The target is small ribosomal subunit protein bS20, from the Terrabacteria group.

Target sequence: MPNIKSAIKRVKTNASANAQNSHTKSTMRTAVKKAENASLNNEENAKELLQSAIKQVDKAASKGLIHKNTAARKKAQLMKKA

Starting minibinder: SEEELHEMLVRMAQNGVNRMVRFLENTDKPVLVRRASRRLIRYLDRIQAASEDEDLQDVLNMIMNALDNAKSAQELLAFLRQFQ

Modelled complex:
């Protein structure tokens, strides 16, 4: 029977289900990682990267790719300079 | 280890889904379903926050969105049973 462990495997292999949505999630994750690293390293462009990451998180949420609570948590973490 | 944490988080998520399925099999009152859905969303959000596995995070987003957006208890039950 399907279960969450099996669903994890299907998510990994179902890339063709929607390549644009996969790209949107990947872009968001990259933007978040870049902003977090820039903040940790006190890089001059950290604020710009933070704003870009917030935009990407909001984009993913508006497309229904992440839940609104997930988006709120990620934005709060970005604003805190975790 | 990270593998042990991941397996624990998967089990916790599975337990949460299983409890919700049992709840839905015994009630479909909209107010009670909505309250239970919000409680499960908070539970799954904490699991997601602890996970570094992007695929688990994706599955949890799908489930949390369904908990918010399902049109009926019957629709939600059918969806959640896919994860049992």
């Amino acid at each position: 029977m399907p279960n969450i462990k099996s669903a994890i495997k299907r998510v990994k292999t179902n890339a063709s289900a929607n390549a644009q949505n996969s790209h949107t999630k990947s872009t968001m994750r990259t933007a978040v990682k870049k902003a977090e690293n820039a903040s940790l390293n006190n890089e001059e462009n950290a604020k710009e990267l933070l704003q870009s990451a917030i935009k990407q998180v909001d984009k993913a949420a508006s497309k229904g790719l992440i839940h609104k609570n997930t988006a709120a948590r990620k934005k709060a973490q970005l604003m805190k300079k975790a | 280890s990270e593998e042990e944490l991941h397996e624990m988080l998967v089990r916790m998520a599975q337990n949460g889904v299983n409890r919700m399925v049992r709840f839905l099999e015994n009630t479909d009152k909209p107010v009670l379903v909505r309250r239970a859905s919000r409680r499960l969303i908070r539970y799954l959000d904490r699991i997601q926050a602890a996970s570094e596995d992007e695929d688990l995070q994706d599955v949890l987003n799908m489930i949390m969105n369904a908990l918010d957006n399902a049109k009926s208890a019957q629709e939600l039950l059918a969806f959640l049973r896919q994860f049992q």

Every structure and every effect on binding here is a computational prediction, not a measurement.

The binder's Asn65 hydrogen-bonds to the target's Gly64 backbone and touches His67, while its Phe83 rests on the target's Ile4 and Ala7. With Asn65→Ser and Phe83→Gln, is affinity lost or gained? Predicted affinity falls, so the starting design remains the running best. Ser65 only grazes His67, and Gln83 turns to the target's Pro2 and Arg10. A polar group probably suits the greasy Ile4 patch poorly, though either mutation could be responsible.

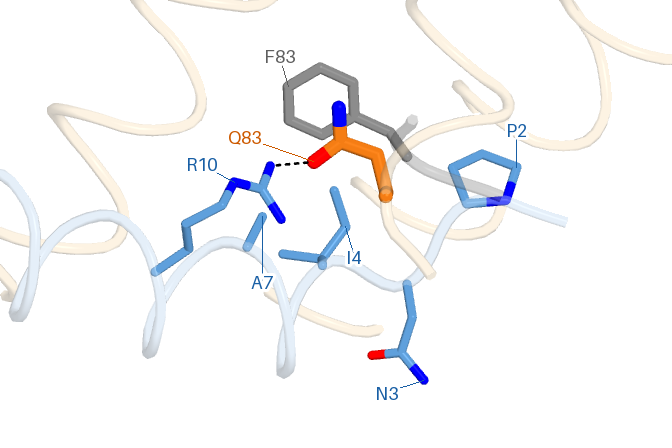
Phe83→Gln near the target's Pro2, Ile4, Ala7 and Arg10, with the old side chain gray, the new one orange and the target's residues blue. In every panel, a dashed line is a polar contact in that particular model; a bond that most other predictions lack is treated as absent in the text.

Do Asp55→Glu and Gln82→Arg improve binding? Asp55 lies against the target's Ile8, Val11 and Lys12, and Gln82 skims its Pro2, Asn3 and Arg10. No, predicted binding is about the same, and neither is kept. Glu55 preserves the charge and contacts, while Arg82 stays peripheral.

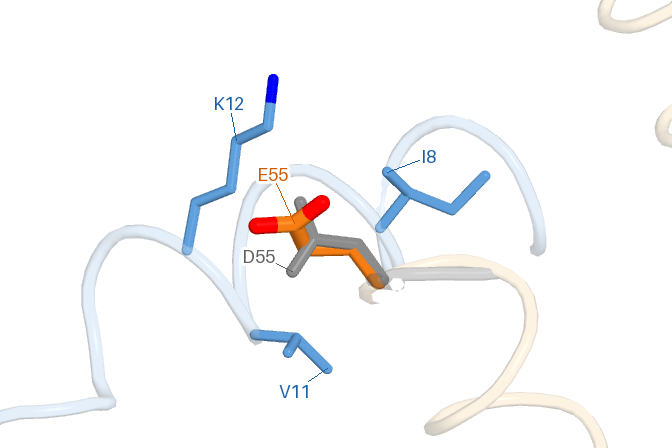
Asp55→Glu beside the target's Ile8, Val11 and Lys12.

Gln48, in the binder's second helix, hydrogen-bonds to the target's Thr70 and Arg73. Does binding drop with Gln48→Arg and, at the Val11 contact, Asp55→Pro? Yes, predicted binding drops steeply, and no reliable complex emerges. Arg48 may repel Arg73, and proline may distort the third helix.

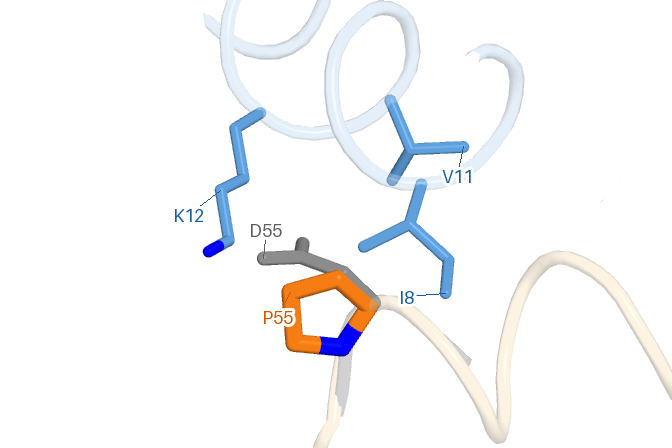
Asp55→Pro with the target's Ile8, Val11 and Lys12.

What is the impact of Asn61→Phe and Met64→Ser? The binder's Asn61 hydrogen-bonds to the target's Thr70 and His67 backbone, and its Met64 leans on His67. Strongly negative, the prediction says, with no trustworthy placement of the binder. Phenylalanine cannot make those bonds, and serine offers less packing surface.

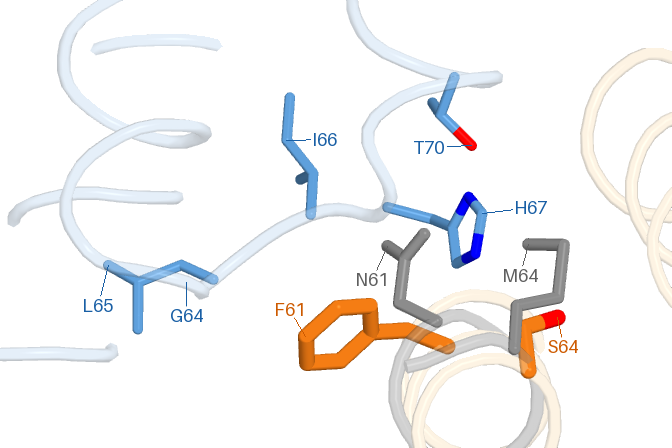
Asn61→Phe and Met64→Ser near the target's Ile66, His67 and Thr70.

The binder's Asp45 forms a salt bridge with the target's Arg73, and its Asp58 pairs with Lys25 and Arg29. Do Asp45→Glu and Asp58→Ser lose or gain affinity? They lose a great deal of predicted affinity, leaving the binder's position uncertain. Serine gives up a well-matched charge, and glutamate's extra length may fit poorly.

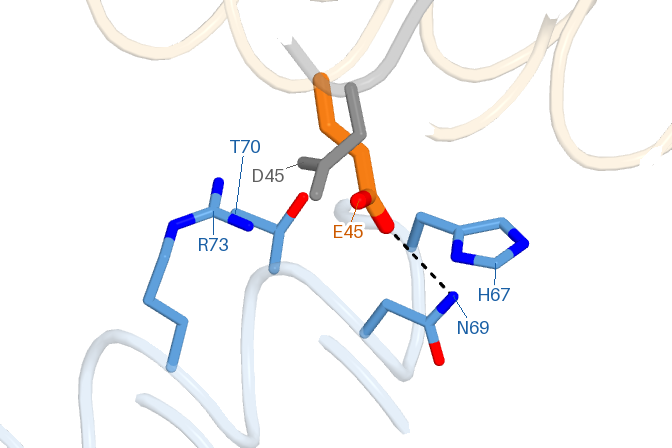
Asp45→Glu near the target's Thr70 and Arg73.

Are Glu54→Tyr and Asn65→Ile an improvement? Glu54 pairs with the target's Arg29, and Asn65 bonds to its Gly64 backbone. Yes, predicted binding improves, and this becomes the running best. Tyr54 lies against Arg29, and Ile65 contacts the target's Ile66 and His67. Added nonpolar packing seems to outweigh the lost polar links, though the credit cannot be divided.

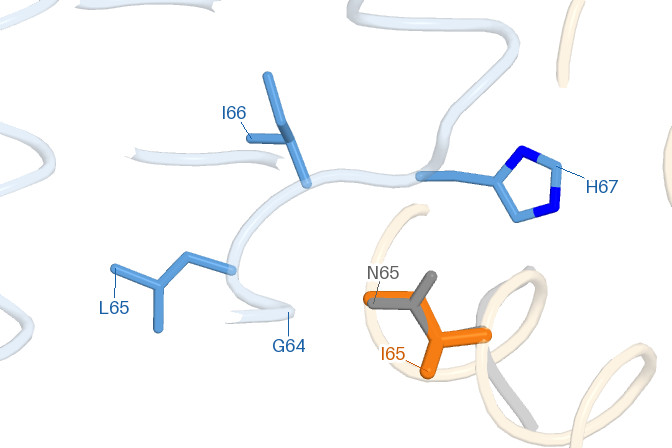
Asn65→Ile beside the target's Gly64, Ile66 and His67.

Does binding drop with Asp45→Asn and Asn61→Tyr, which replace the binder's links to the target's Arg73 and to its His67 and Thr70? Yes, it is predicted to plunge, and no convincing complex forms. Asn45 lacks the charge for a salt bridge, and a ring at 61 may be too bulky.

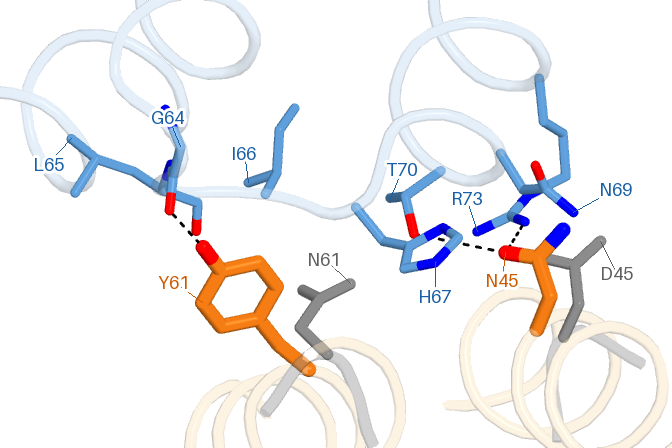
Asp45→Asn and Asn61→Tyr near the target's His67, Thr70 and Arg73.

In the binder's third helix, Leu56 touches the target's Ile8, while Gln57 has no lasting partner. How do Leu56→Phe and Gln57→Glu affect binding? Positively, by prediction, and both join the running best. Phe56 covers Ile4 as well as Ile8, and Glu57 forms salt bridges with the target's Arg29 and Lys74. Each plausibly helps by matching its surroundings, one greasy and the other positive.

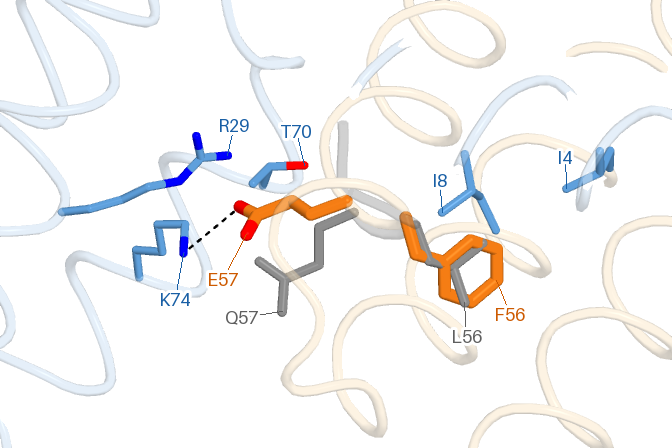
Leu56→Phe and Gln57→Glu with the target's Ile4, Ile8, Arg29 and Lys74.

Is affinity lost or gained with Asp55→Pro, against the target's Val11 and Lys12, and Glu57→Lys, which replaces the partner of Arg29 and Lys74? Much of the predicted affinity is lost. Pro55 keeps its contacts, but Lys57 finds no stable partner. Reversing the charge beside basic residues is a likely cause, perhaps along with helix strain from proline.

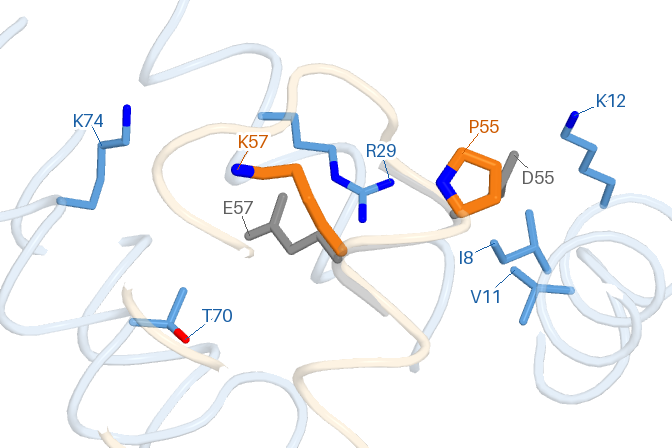
Asp55→Pro and Glu57→Lys near the target's Val11, Lys12, Arg29 and Lys74.

In the binder's first helix, His6 brushes the target's Ile8 and Val10 sits against its Lys5. Do His6→Trp and Val10→Asp improve things? No, they bring a large predicted regression. Trp6 reaches Lys5 and Ile8, and Asp10 bonds to the target's Ile4 backbone, but the binder's Gln14 and Asp55 lose packing. Putting a charge against Ile4 may cost more than the new contacts return.

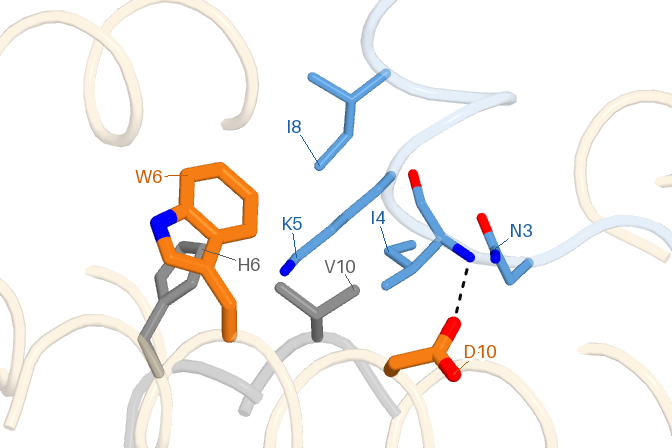
His6→Trp and Val10→Asp beside the target's Ile4, Lys5 and Ile8.

Does binding drop with Glu57→Leu and Val59→Lys? Glu57 pairs with the target's Arg29 and Lys74, and Val59 nestles against its Ala7, Ile8 and Val11. Yes, predicted binding drops sharply. Leu57 holds on to nothing, and Lys59 keeps valine's neighbors, probably at the price of burying a charge among them.

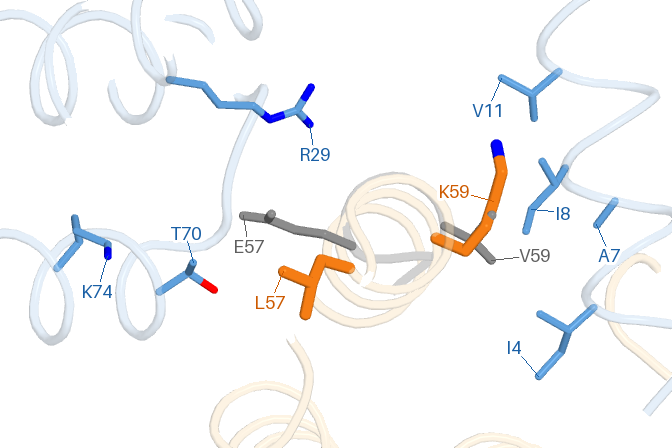
Glu57→Leu and Val59→Lys with the target's Ala7, Ile8, Val11, Arg29 and Lys74.

What is the impact of Asp45→Ala and Glu57→Tyr, replacing acids that pair with the target's Arg73, Arg29 and Lys74? Severely negative in the prediction, which yields no dependable complex. Removing both charges likely leaves too little to attract this basic surface.

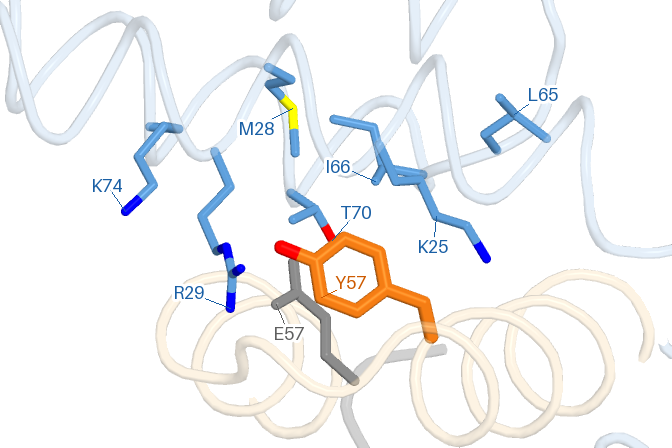
Glu57→Tyr near the target's Arg29, Thr70 and Lys74.

The binder's Glu7 pairs with the target's Lys5, and its Gln14 bonds to the backbone of Asn3 and Ile4. Do Glu7→Gln and Gln14→Glu lose or gain affinity? They lose predicted affinity. Gln7 hardly meets Lys5, and Glu14 touches Ile4 without the hydrogen bonds, possibly because it lacks glutamine's donor group.

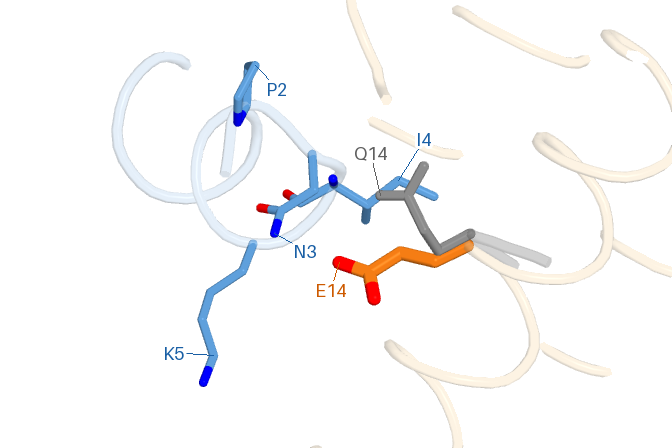
Gln14→Glu beside the target's Pro2, Asn3 and Ile4.

Are Ala66→Gly and Asp68→Ser an improvement? The binder's Ala66 makes no regular target contact, and its Asp68 hydrogen-bonds to the target's His67. No, predicted binding is neither better nor worse, so both are set aside. Gly66 stays out of contact and Ser68 keeps the bond, suggesting that charge is optional there.

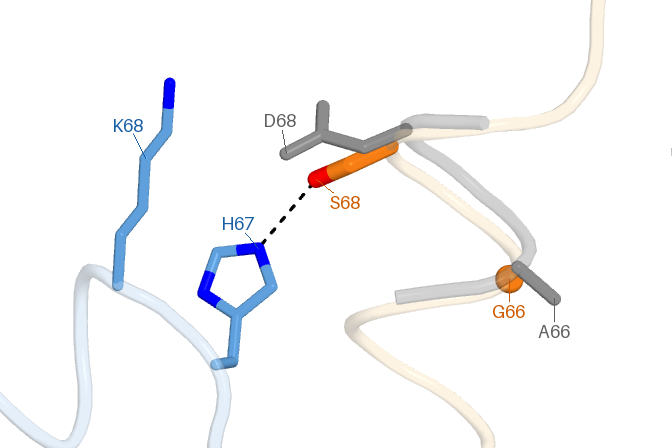
Ala66→Gly and Asp68→Ser near the target's His67 and Lys68.

Does binding drop with Glu57→Arg, facing the target's Arg29 and Lys74, and Asn61→Asp, at the bonds to its His67 and Thr70? Yes, predicted binding falls a long way. Asp61 preserves asparagine's contacts, whereas Arg57 loses the salt bridges and approaches the target's Arg73. Repulsion there is the likelier culprit.

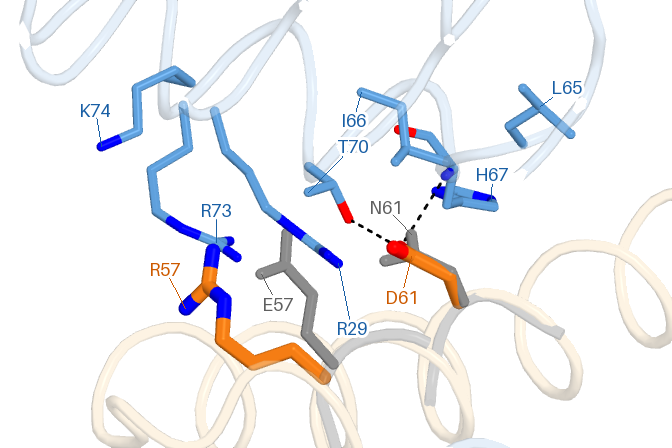
Glu57→Arg and Asn61→Asp with the target's Arg29, His67, Thr70, Arg73 and Lys74.

How would you describe the impact of Asn61→Asp, again at the target's His67 and Thr70, together with Ala66→Gly, which has no target partner? Positive, according to the prediction, and both enter the running best. Asp61 makes the same bonds, Gly66 touches nothing, and the binder's Glu57 loses its Lys74 bridge, so contacts do not explain the gain. Since Gly66 appeared in a neutral pair earlier, extra negative charge near a basic target is a reasonable guess.

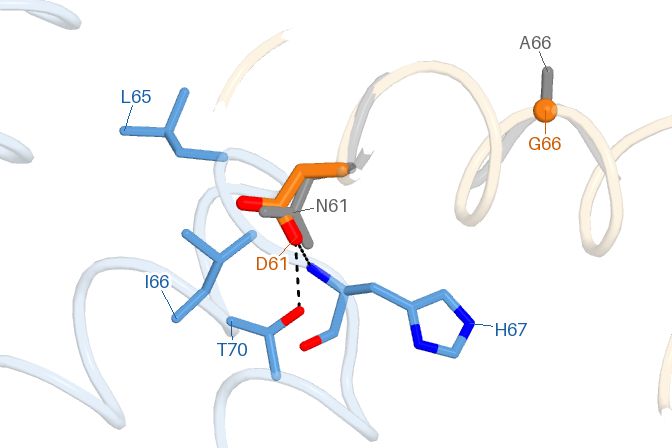
Asn61→Asp and Ala66→Gly near the target's Ile66, His67 and Thr70.

The binder's Ile41 grazes the target's His67 and Asn69, while Asp61 bonds to His67 and Thr70. Do Ile41→Thr and Asp61→Leu lose or gain affinity? Predicted affinity falls heavily. Thr41 remains marginal, and Leu61 lies on the target's Leu65, Ile66 and His67 without hydrogen bonds. As with the aromatic variants, packing seems a poor substitute for those bonds.

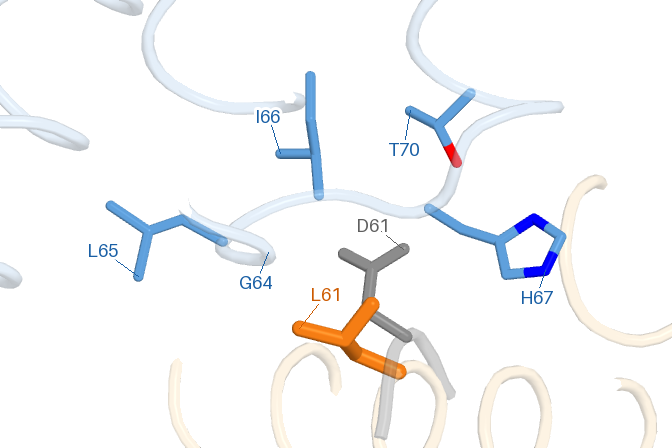
Asp61→Leu beside the target's Leu65, Ile66, His67 and Thr70.

Do Asp58→Asn and Phe83→Gly improve binding? Asp58 bridges the target's Lys25 and Arg29, and Phe83 covers its Ala7. No, this is a predicted regression. Asn58 forms neither salt bridge and Gly83 barely reaches the target, so lost charge and lost packing may both contribute.

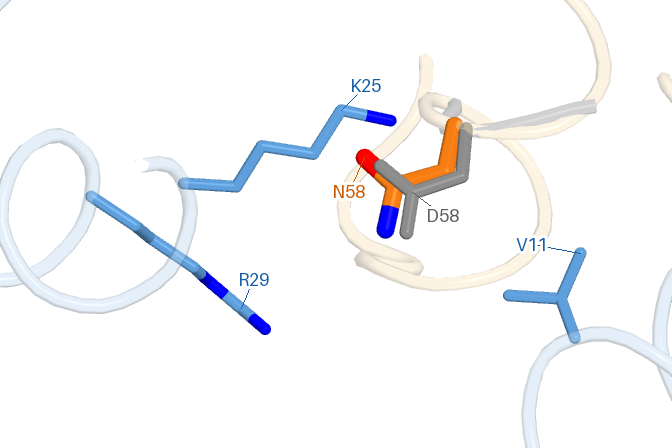
Asp58→Asn near the target's Val11, Lys25 and Arg29.

Does binding drop with His6→Met, at the fringe of the target's Ile8, and Asp58→Val, replacing the partner of its Lys25 and Arg29? Yes, predicted binding drops substantially. Met6 is as marginal as histidine, while Val58 keeps only the contact with the target's Val11. The missing salt bridges are the probable cause.

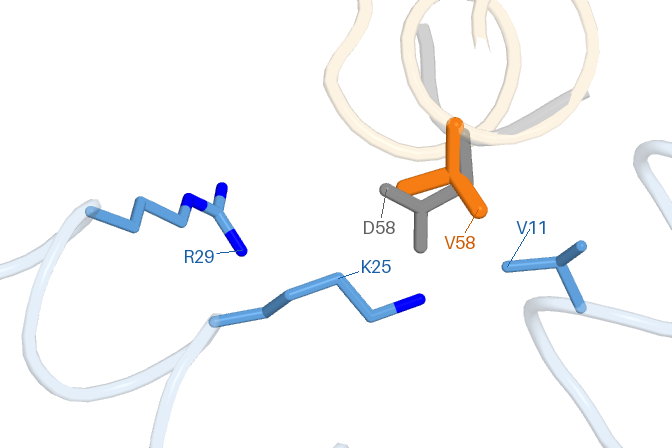
Asp58→Val with the target's Val11, Lys25 and Arg29.

The best design overall carries Glu54→Tyr, Leu56→Phe, Gln57→Glu, Asn61→Asp, Asn65→Ile and Ala66→Gly. It is predicted to bind far better than the start, with a confidently modelled interface.

Final sequence: SEEELHEMLVRMAQNGVNRMVRFLENTDKPVLVRRASRRLIRYLDRIQAASEDYDFEDVLDMIMIGLDNAKSAQELLAFLRQFQ

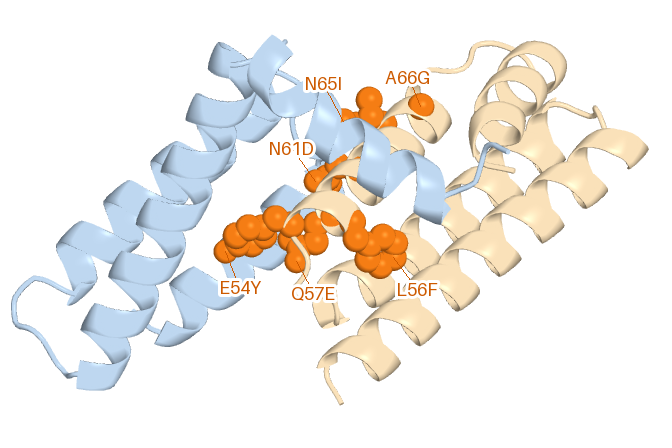
The final complex, with the target pale blue, the binder pale orange and side chains that differ from the start as orange spheres.

Because mutations came in pairs, preferences at single positions are inferences. The predictions favor acids facing this target's basic residues: the binder's Asp45 at Arg73, Asp58 at Lys25 and Arg29, and Glu57 nearby, although its salt bridges are not steady in the final design. They also favor polar anchors, with a compact Asp61 at the target's His67 and Thr70, Gln48 at Thr70 and Arg73, and Gln14 at the Ile4 backbone.

Nonpolar packing completes the modelled interface. The binder's Phe56, Val59 and Phe83 cover the target's Ile4, Ala7 and Ile8, its Met64 and Ile65 meet His67, and its Tyr54 lies on Arg29. The predictions disfavor positive charge at binder positions 48, 57 and 59, an acid at 10 or 14, proline at 55, bulky or greasy residues at 61, and replacing Asp45 or Asp58.